# A nanobody against an Alcanivorax AAA family ATPase

The target is an AAA family ATPase from Alcanivorax, or possibly one domain of it. The site combines its N-terminus, neighbouring strands and loops, and its C-terminal helix. The binder is a nanobody, numbered sequentially along its chain. Every structure here, and every gain, loss or tie in binding, is a computational estimate rather than a measurement.

Target sequence: MAELYAFAGLPGVGKTTLAIALAQRTGATYLRVDAVEQGLRNTCGLAIHAEGYELAAYMATDCLKQGLSVICDSCNTVAASRVGWQQAADAAGAACINIEVICSDAEEHRRRVVARTSSLPGLIVPTWSAVQAREYETWSVPVIRIDTAGRPAQACSEELFANLGV

Starting nanobody: QVQLQESGGGLVQAGGSLRLSCAVSGSDLKVPHMGWYRQAPGKQREFVASILKTGAASYRDSVKGRFTISRDNAKNTVYLQMNSLKPEDTAVYYCNALIRYPSSRRKQGHYWGQGTQVTVSS

Backbone model:
């Protein structure tokens, strides 16, 4: 049965690496909200508010209705986006599984953020201070947490697969 | 159909103990992740503890050392041993399980029990 995997995490925690590993493991369709937002800027000149999340949610629902599991790769730090992913899954009769990726070693997290570059044309990566200032609401619904601090990517992905039973 | 049946709640004096259990019933299912959440009146539901099939467990900071989560994989049953109970532990306790159906098209995902009341009096 198709499922929506809603990733969450600050920039630089290793979220995208784990999301891609899950896509490869499960065959799920990978949707990156940053890519949708940058495409809207590049193609339509939009000042982006919620449009990237809204468009990605529409695409996710359509994929789920076709029997394709979906991975939604975004920061997903506030209740509004988390509700949006749940509603997208509900519209297709699919489960929404929340996955929070953190890096509990602040210095390691800082180094990852500072060293990042973007593969998306035109996307500006955030500064460490912007990452630290990012609004991050506590979770009121079930979430599977993976901490990447001090661990190789393969160990983190194996833990994720065990948590999901995939 | 999947059912999560909690039991073991009740009224207990501060400093006392309770043991909650939650059995997941159903055929052809796997339960890789189980946990306990709680909700006091007027408050948001909050995480208490979780456990994987491997036995790896996680706890809310305020219950570490007082509560112990365990599971019986053969019975798909999760337990919460609650010791040194305090009035602030008073809440409805909910079981949650991630349900997988590897060989059917049934709906997978997180399922909730109906809750069991824990009341800790001073």
């Amino acid at each position: 049965m198709a499922e929506l995997y809603a990733f969450a995490g600050l920039p630089g925690v290793g979220k995208t690496t784990l999301a891609i590993a899950l896509a490869q493991r499960t065959g799920a369709t990978y949707l990156r909200v940053d890519a949708v937002e940058q495409g809207l800027r590049n193609t339509c000149g939009l000042a982006i508010h919620a449009e990237g999340y809204e468009l990605a949610a529409y695409m996710a629902t359509d994929c789920l209705k076709q029997g394709l599991s979906v991975i939604c790769d975004s920061c997903n730090t506030v209740a509004a986006s988390r509700v949006g992913w749940q509603q997208a899954a509900d519209a297709a009769g699919a489960a929404c599984i929340n996955i929070e990726v953190i890096c509990s070693d602040a210095e390691e997290h800082r180094r990852r953020v500072v060293a990042r570059t973007s593969s998306l044309p035109g996307l500006i990566v955030p500064t460490w201070s912007a990452v630290q200032a990012r609004e991050y609401e506590t979770w009121s619904v079930p979430v599977i947490r993976i901490d990447t601090a001090g661990r190789p990517a393969q160990a983190c992905s194996e833990e994720l697969f065990a948590n999901l039973g995939v | 159909q999947v059912q999560l049946q909690e039991s073991g709640g009740g009224l207990v004096q501060a400093g006392g103990s309770l043991r909650l259990s939650c059995a997941v019933s159903g055929s052809d299912l796997k339960v890789p992740h189980m946990g306990w959440y709680r909700q006091a009146p007027g408050k948001q539901r909050e995480f208490v503890a979780s456990i994987l099939k491997t036995g790896a467990a996680s706890y809310r900071d305020s219950v570490k050392g007082r509560f112990t989560i365990s599971r019986d994989n053969a019975k798909n049953t999760v337990y919460l041993q609650m010791n040194s109970l305090k009035p602030e532990d008073t809440a409805v306790y909910y079981c949650n399980a991630l349900i997988r159906y590897p060989s059917s098209r049934r709906k997978q995902g997180h399922y909730w029990g109906q809750g069991t009341q824990v009341t800790v009096s001073s």

Each design makes substitutions in the parent sequence, the best nanobody so far, and is compared with it.

## CDR3 and the target's chain ends

What is the predicted binding outcome of P32→G with Q108→L? Greatly improved binding. In CDR3, Q108 only grazes the target, whereas leucine rests against target E3, I97 and L164, plausibly covering a hydrophobic patch. In CDR1, glycine gives up proline's packing on target L164 and G165. Meanwhile, the backbones of binder H33 and K53 gain hydrogen bonds to target N163, and H33 also bonds to the target's V143 backbone. Either substitution could be responsible, and both enter the parent sequence.

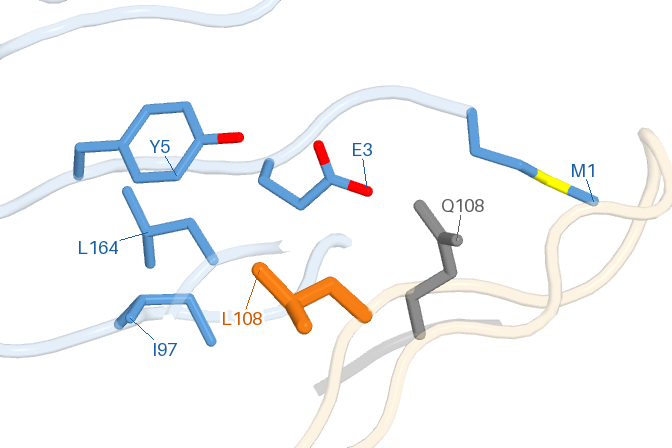
Q108→L near target E3, I97 and L164, with the old side chain gray, the new one orange and the target blue. Each close-up shows one of several predicted models, with close polar atoms joined by dashes; the text follows the consensus of the predictions, so the two can differ.

How does R105→H with L108→D change predicted affinity? It probably lowers it sharply. CDR3 position 105 only brushes target M1 with either side chain. Aspartate at 108 forfeits leucine's packing and brings a negative charge near target E3, so repulsion is a likely contributor. The nanobody also shifts position, and the parent sequence stays.

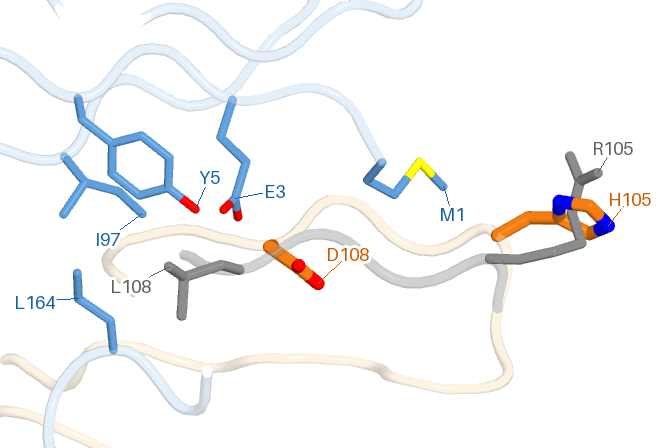
L108→D and R105→H near target M1, E3 and I97.

## CDR2 and CDR3 along the site

Does L52→Y with R100→N represent a predicted improvement? No, a large regression. In the parent sequence, CDR2's L52 lies against target E159 and N163. CDR3's R100 forms a salt bridge with target E3 and hydrogen bonds to target Y5 and the L164 backbone. Asparagine lacks that reach and charge, and tyrosine may crowd the helix, but the design has no reliable modelled placement to confirm either idea.

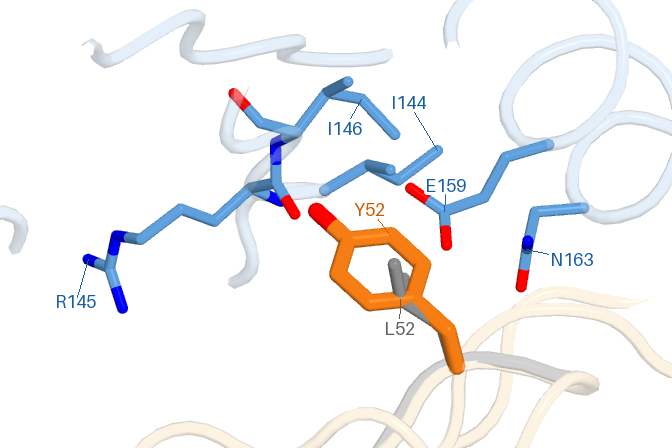
L52→Y laid onto the parent's pose, beside target E159 and N163.

In the model, does S58→Y with R100→L tighten or loosen the complex? It loosens it greatly, leaving no trustworthy arrangement. CDR2's S58 has only a glancing contact with target R145 to lose. The likelier cause is at 100, where leucine can supply neither arginine's salt bridge nor its hydrogen bonds.

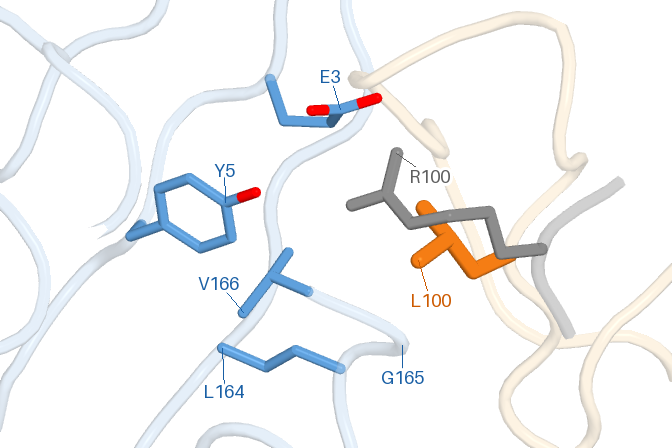
R100→L laid onto the parent's pose, near target E3, Y5 and L164.

What effect do T54→I and L98→N have on computed affinity? Affinity falls steeply, and again the nanobody cannot be placed with confidence. Isoleucine removes the CDR2 hydroxyl that bonds to target E159. Asparagine puts a polar group where CDR3's L98 nestles against target I97 and I144. Both look like chemical mismatches, though their shares are unknown.

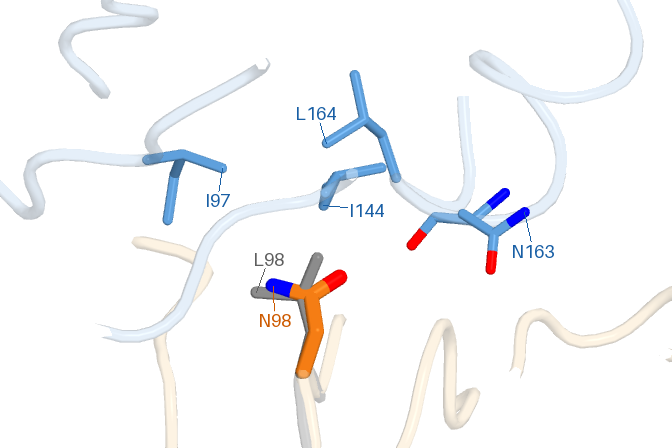
L98→N laid onto the parent's pose, near target I97 and I144.

Would G109→S be expected to help or hurt the interaction? Neither, really. This CDR3 glycine just skims target I97, and serine finds no lasting contact, so little seems to be at stake. The parent sequence keeps glycine.

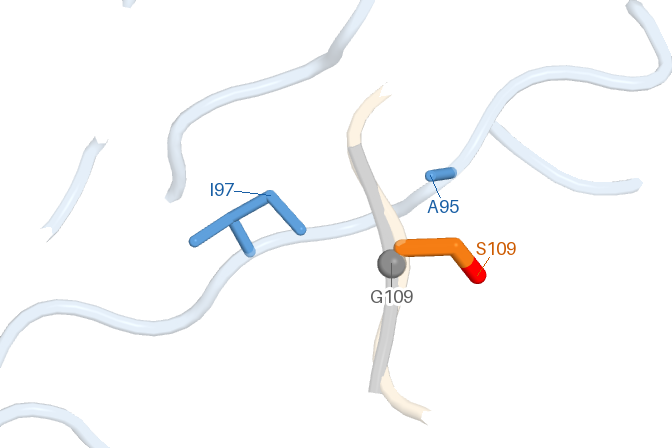
G109→S near target A95 and I97.

What binding outcome is predicted for L52→S with K53→R in CDR2? Impaired binding. Arginine preserves lysine's contacts with target A162 and N163. Serine makes new hydrogen bonds to target E159 and N163, but binder T54 loses its bond to that glutamate, and binder H33 its bond to target V143. The new bonds may merely displace old ones while sacrificing leucine's bulk. Neither substitution is kept.

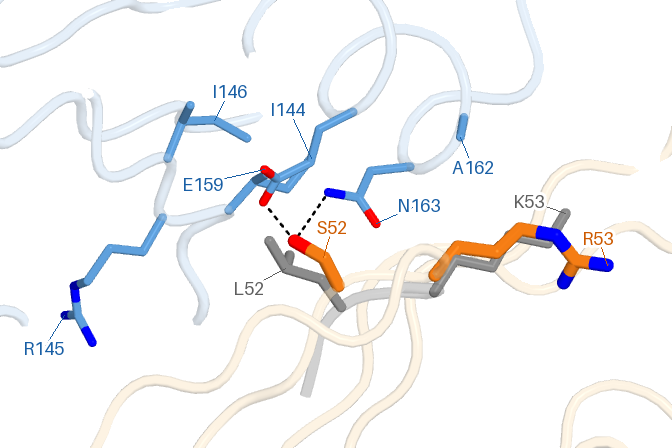
L52→S and K53→R beside target E159, A162 and N163.

## Around target P142 and the C-terminal helix

How does N96→D with G109→M in CDR3 change modelled affinity? It probably lowers it. Aspartate sits against target P142 as asparagine does, and methionine only grazes target A95 and I97. Binder R100 loses its packing on target G165. A charge beside the nonpolar proline may be costly, but the contacts give no clear explanation.

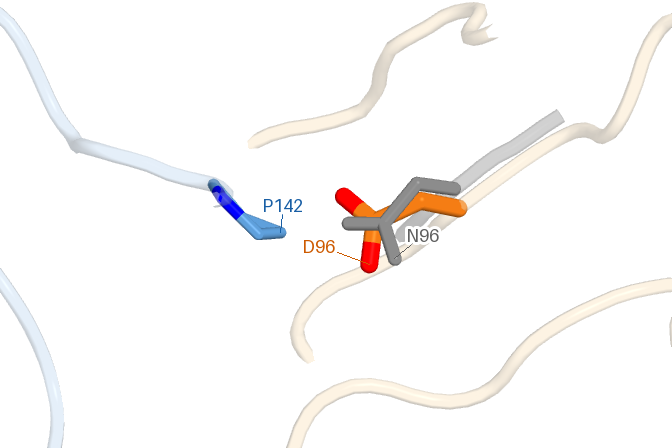
N96→D beside target P142.

Is R100→Y with R105→H a predicted improvement? No, a large regression. Tyrosine lies on target L164 and G165 but loses arginine's salt bridge and hydrogen bonds. New contacts, including a backbone bond between binder H105 and target M1, do not compensate. Every replacement of R100 has fared badly, which suggests its polar network matters, although each comes with another substitution.

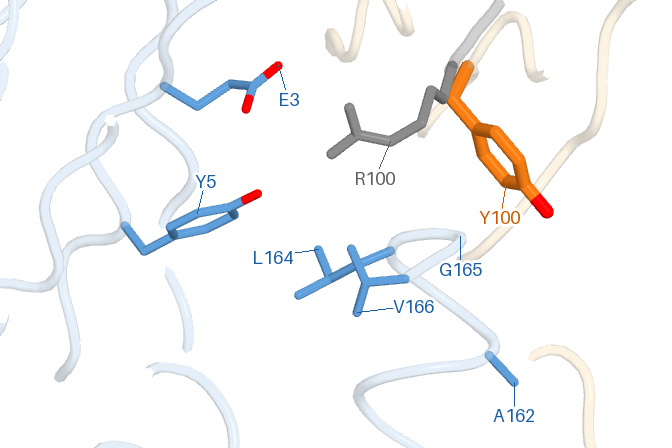
R100→Y near target E3, Y5, L164 and G165.

Does N96→F with L98→E tighten or loosen the modelled complex? It loosens it considerably. Phenylalanine keeps the contact with target P142. Glutamate bonds to target N163 but abandons target I97 and I144, and binder R100 loses its bond to target Y5. As with asparagine at 98, a polar side chain seems a poor partner for the isoleucines.

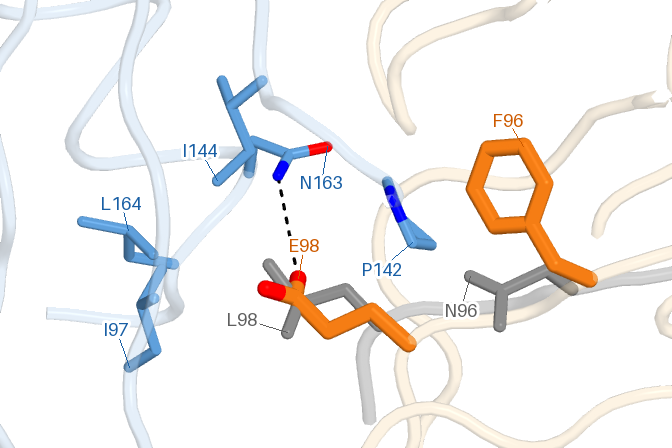
L98→E and N96→F near target I97, P142, I144 and N163.

What is the effect of G32→S with S104→N on predicted affinity? A large decrease. CDR3 position 104 has no persistent target contact either way. Serine at 32 bonds to the backbone of target N163, but binder H33 loses its backbone bond to that residue, and binder T54 loses hold of target E159. A side chain at 32 may disturb the seating of CDR1 and CDR2, so glycine stays.

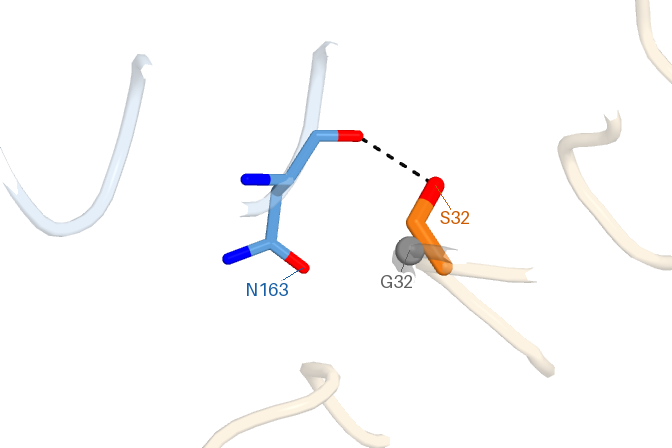
G32→S beside target N163.

## CDR1, CDR2 and the strand around target I144

Would H33→L with A56→R help or hurt the predicted interaction? Help. In CDR1, leucine gives up histidine's bond to the target's V143 backbone, but still packs on target V143 and I144 and keeps the backbone bond to target N163. In CDR2, alanine hardly reaches target E159, whereas arginine forms a salt bridge with it, despite lying against the like-charged target R151. That bridge is a plausible but unproven source of the gain. Both substitutions join the parent sequence.

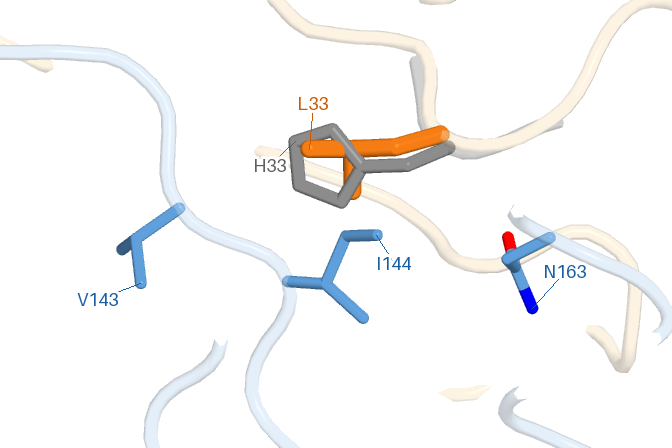
H33→L near target V143, I144 and N163.

What binding outcome does the model give L33→F with L98→W? Severely impaired binding. Phenylalanine extends to target P142, but the backbone bond from position 33 to target N163 disappears. Tryptophan trades target I144 for L164, and binder L108 comes off target I97. The rings are probably too bulky together, so hydrophobicity alone seems insufficient here.

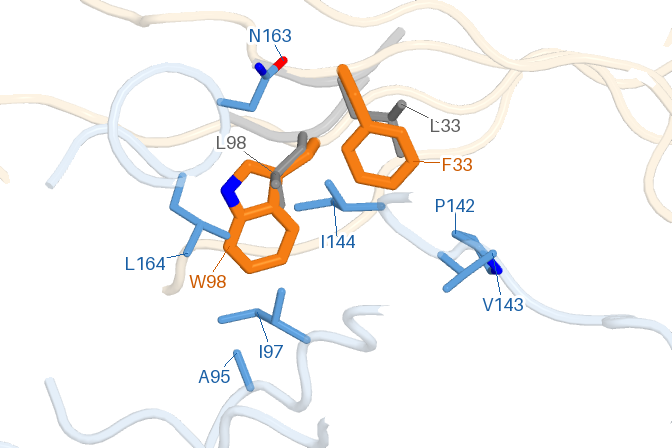
L33→F and L98→W near target I97, P142, I144 and N163.

## CDR3 and the margins of the site

How does N96→S change predicted affinity? It probably leaves it about the same. Serine loses the contact with target P142, which therefore appears dispensable at this position. The earlier losses with aspartate and phenylalanine may reflect charge, bulk or their accompanying substitutions. The parent sequence retains N96.

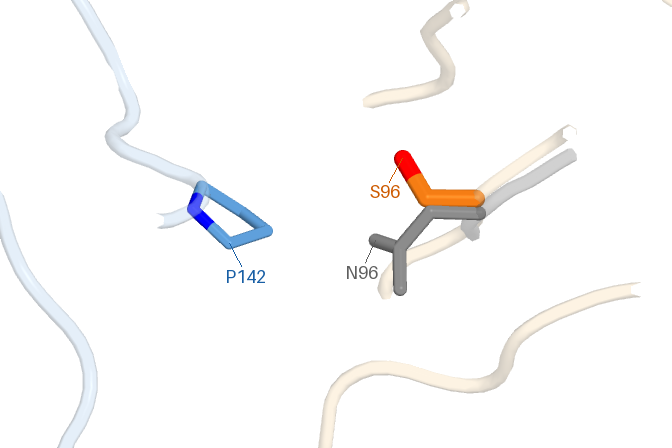
N96→S near target P142.

Does P102→L represent an improvement in computed binding? Yes, an improvement. Neither side chain holds a steady contact with the target, yet binder R105 now packs on target M1, and binder R106 bonds to the target's G165 backbone. Removing proline's constraint may let CDR3 settle more closely. Leucine is carried forward.

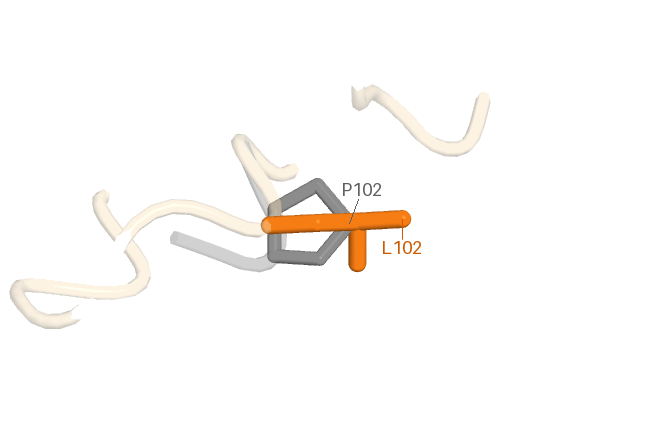
P102→L, with no target residue near enough to be drawn.

In the model, does L33→Q with H110→N tighten or loosen the complex? Neither; it is essentially unchanged. Glutamine exchanges packing on target I144 for hydrogen bonds to the target backbone at V143 and R145, keeping the backbone bond to target N163. Asparagine at CDR3 position 110 still touches target P142, while binder R105 loses its packing on target M1. Position 33 seems to accept either chemistry, though the substitutions could offset each other. The parent sequence stands.

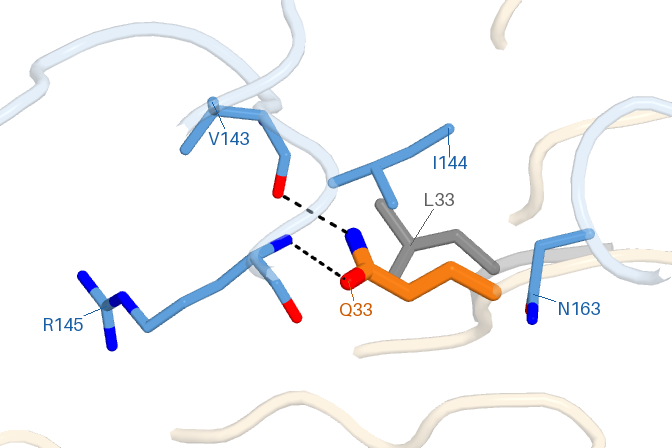
L33→Q near target V143, I144, R145 and N163.

## The interface as a whole

The best design carries P32→G, H33→L, A56→R, P102→L and Q108→L. It is predicted to bind far better than the starting nanobody, with a confidently modelled interface.

Final nanobody: QVQLQESGGGLVQAGGSLRLSCAVSGSDLKVGLMGWYRQAPGKQREFVASILKTGRASYRDSVKGRFTISRDNAKNTVYLQMNSLKPEDTAVYYCNALIRYLSSRRKLGHYWGQGTQVTVSS

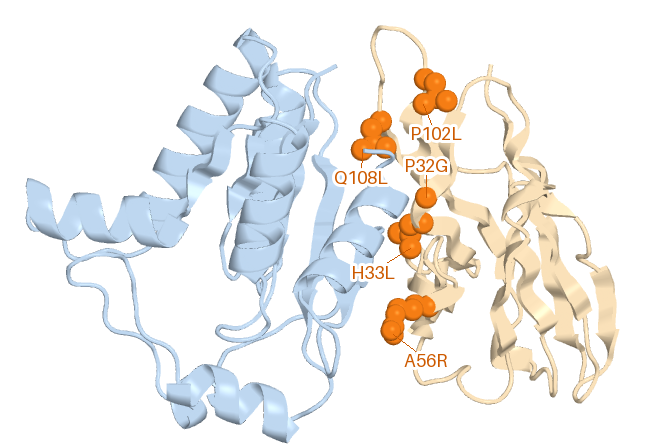
The final complex, with the target pale blue, the binder pale orange and side chains that differ from the start as orange spheres.

The predictions favor a hydrophobic centre, with binder leucines at 98 and 108 covering target I97 and a medium-sized side chain at 33 beside target I144. Around it, they favor binder R100 engaging target E3, Y5 and the L164 backbone, and binder L52, T54 and R56 meeting target E159 with packing, a hydrogen bond and a salt bridge. Target N163 takes bonds from the binder backbone at 33 and 53, and target P142 rests against binder Y37, H110 and W112. Glycine is preferred at binder position 32, and leucine over proline at 102.

The predictions argue against acidic side chains near target E3, polar ones at binder position 98, large rings at 33 and 98 together, replacing R100, and new hydrogen bonds that displace existing ones. Most of these preferences are inferred from paired substitutions.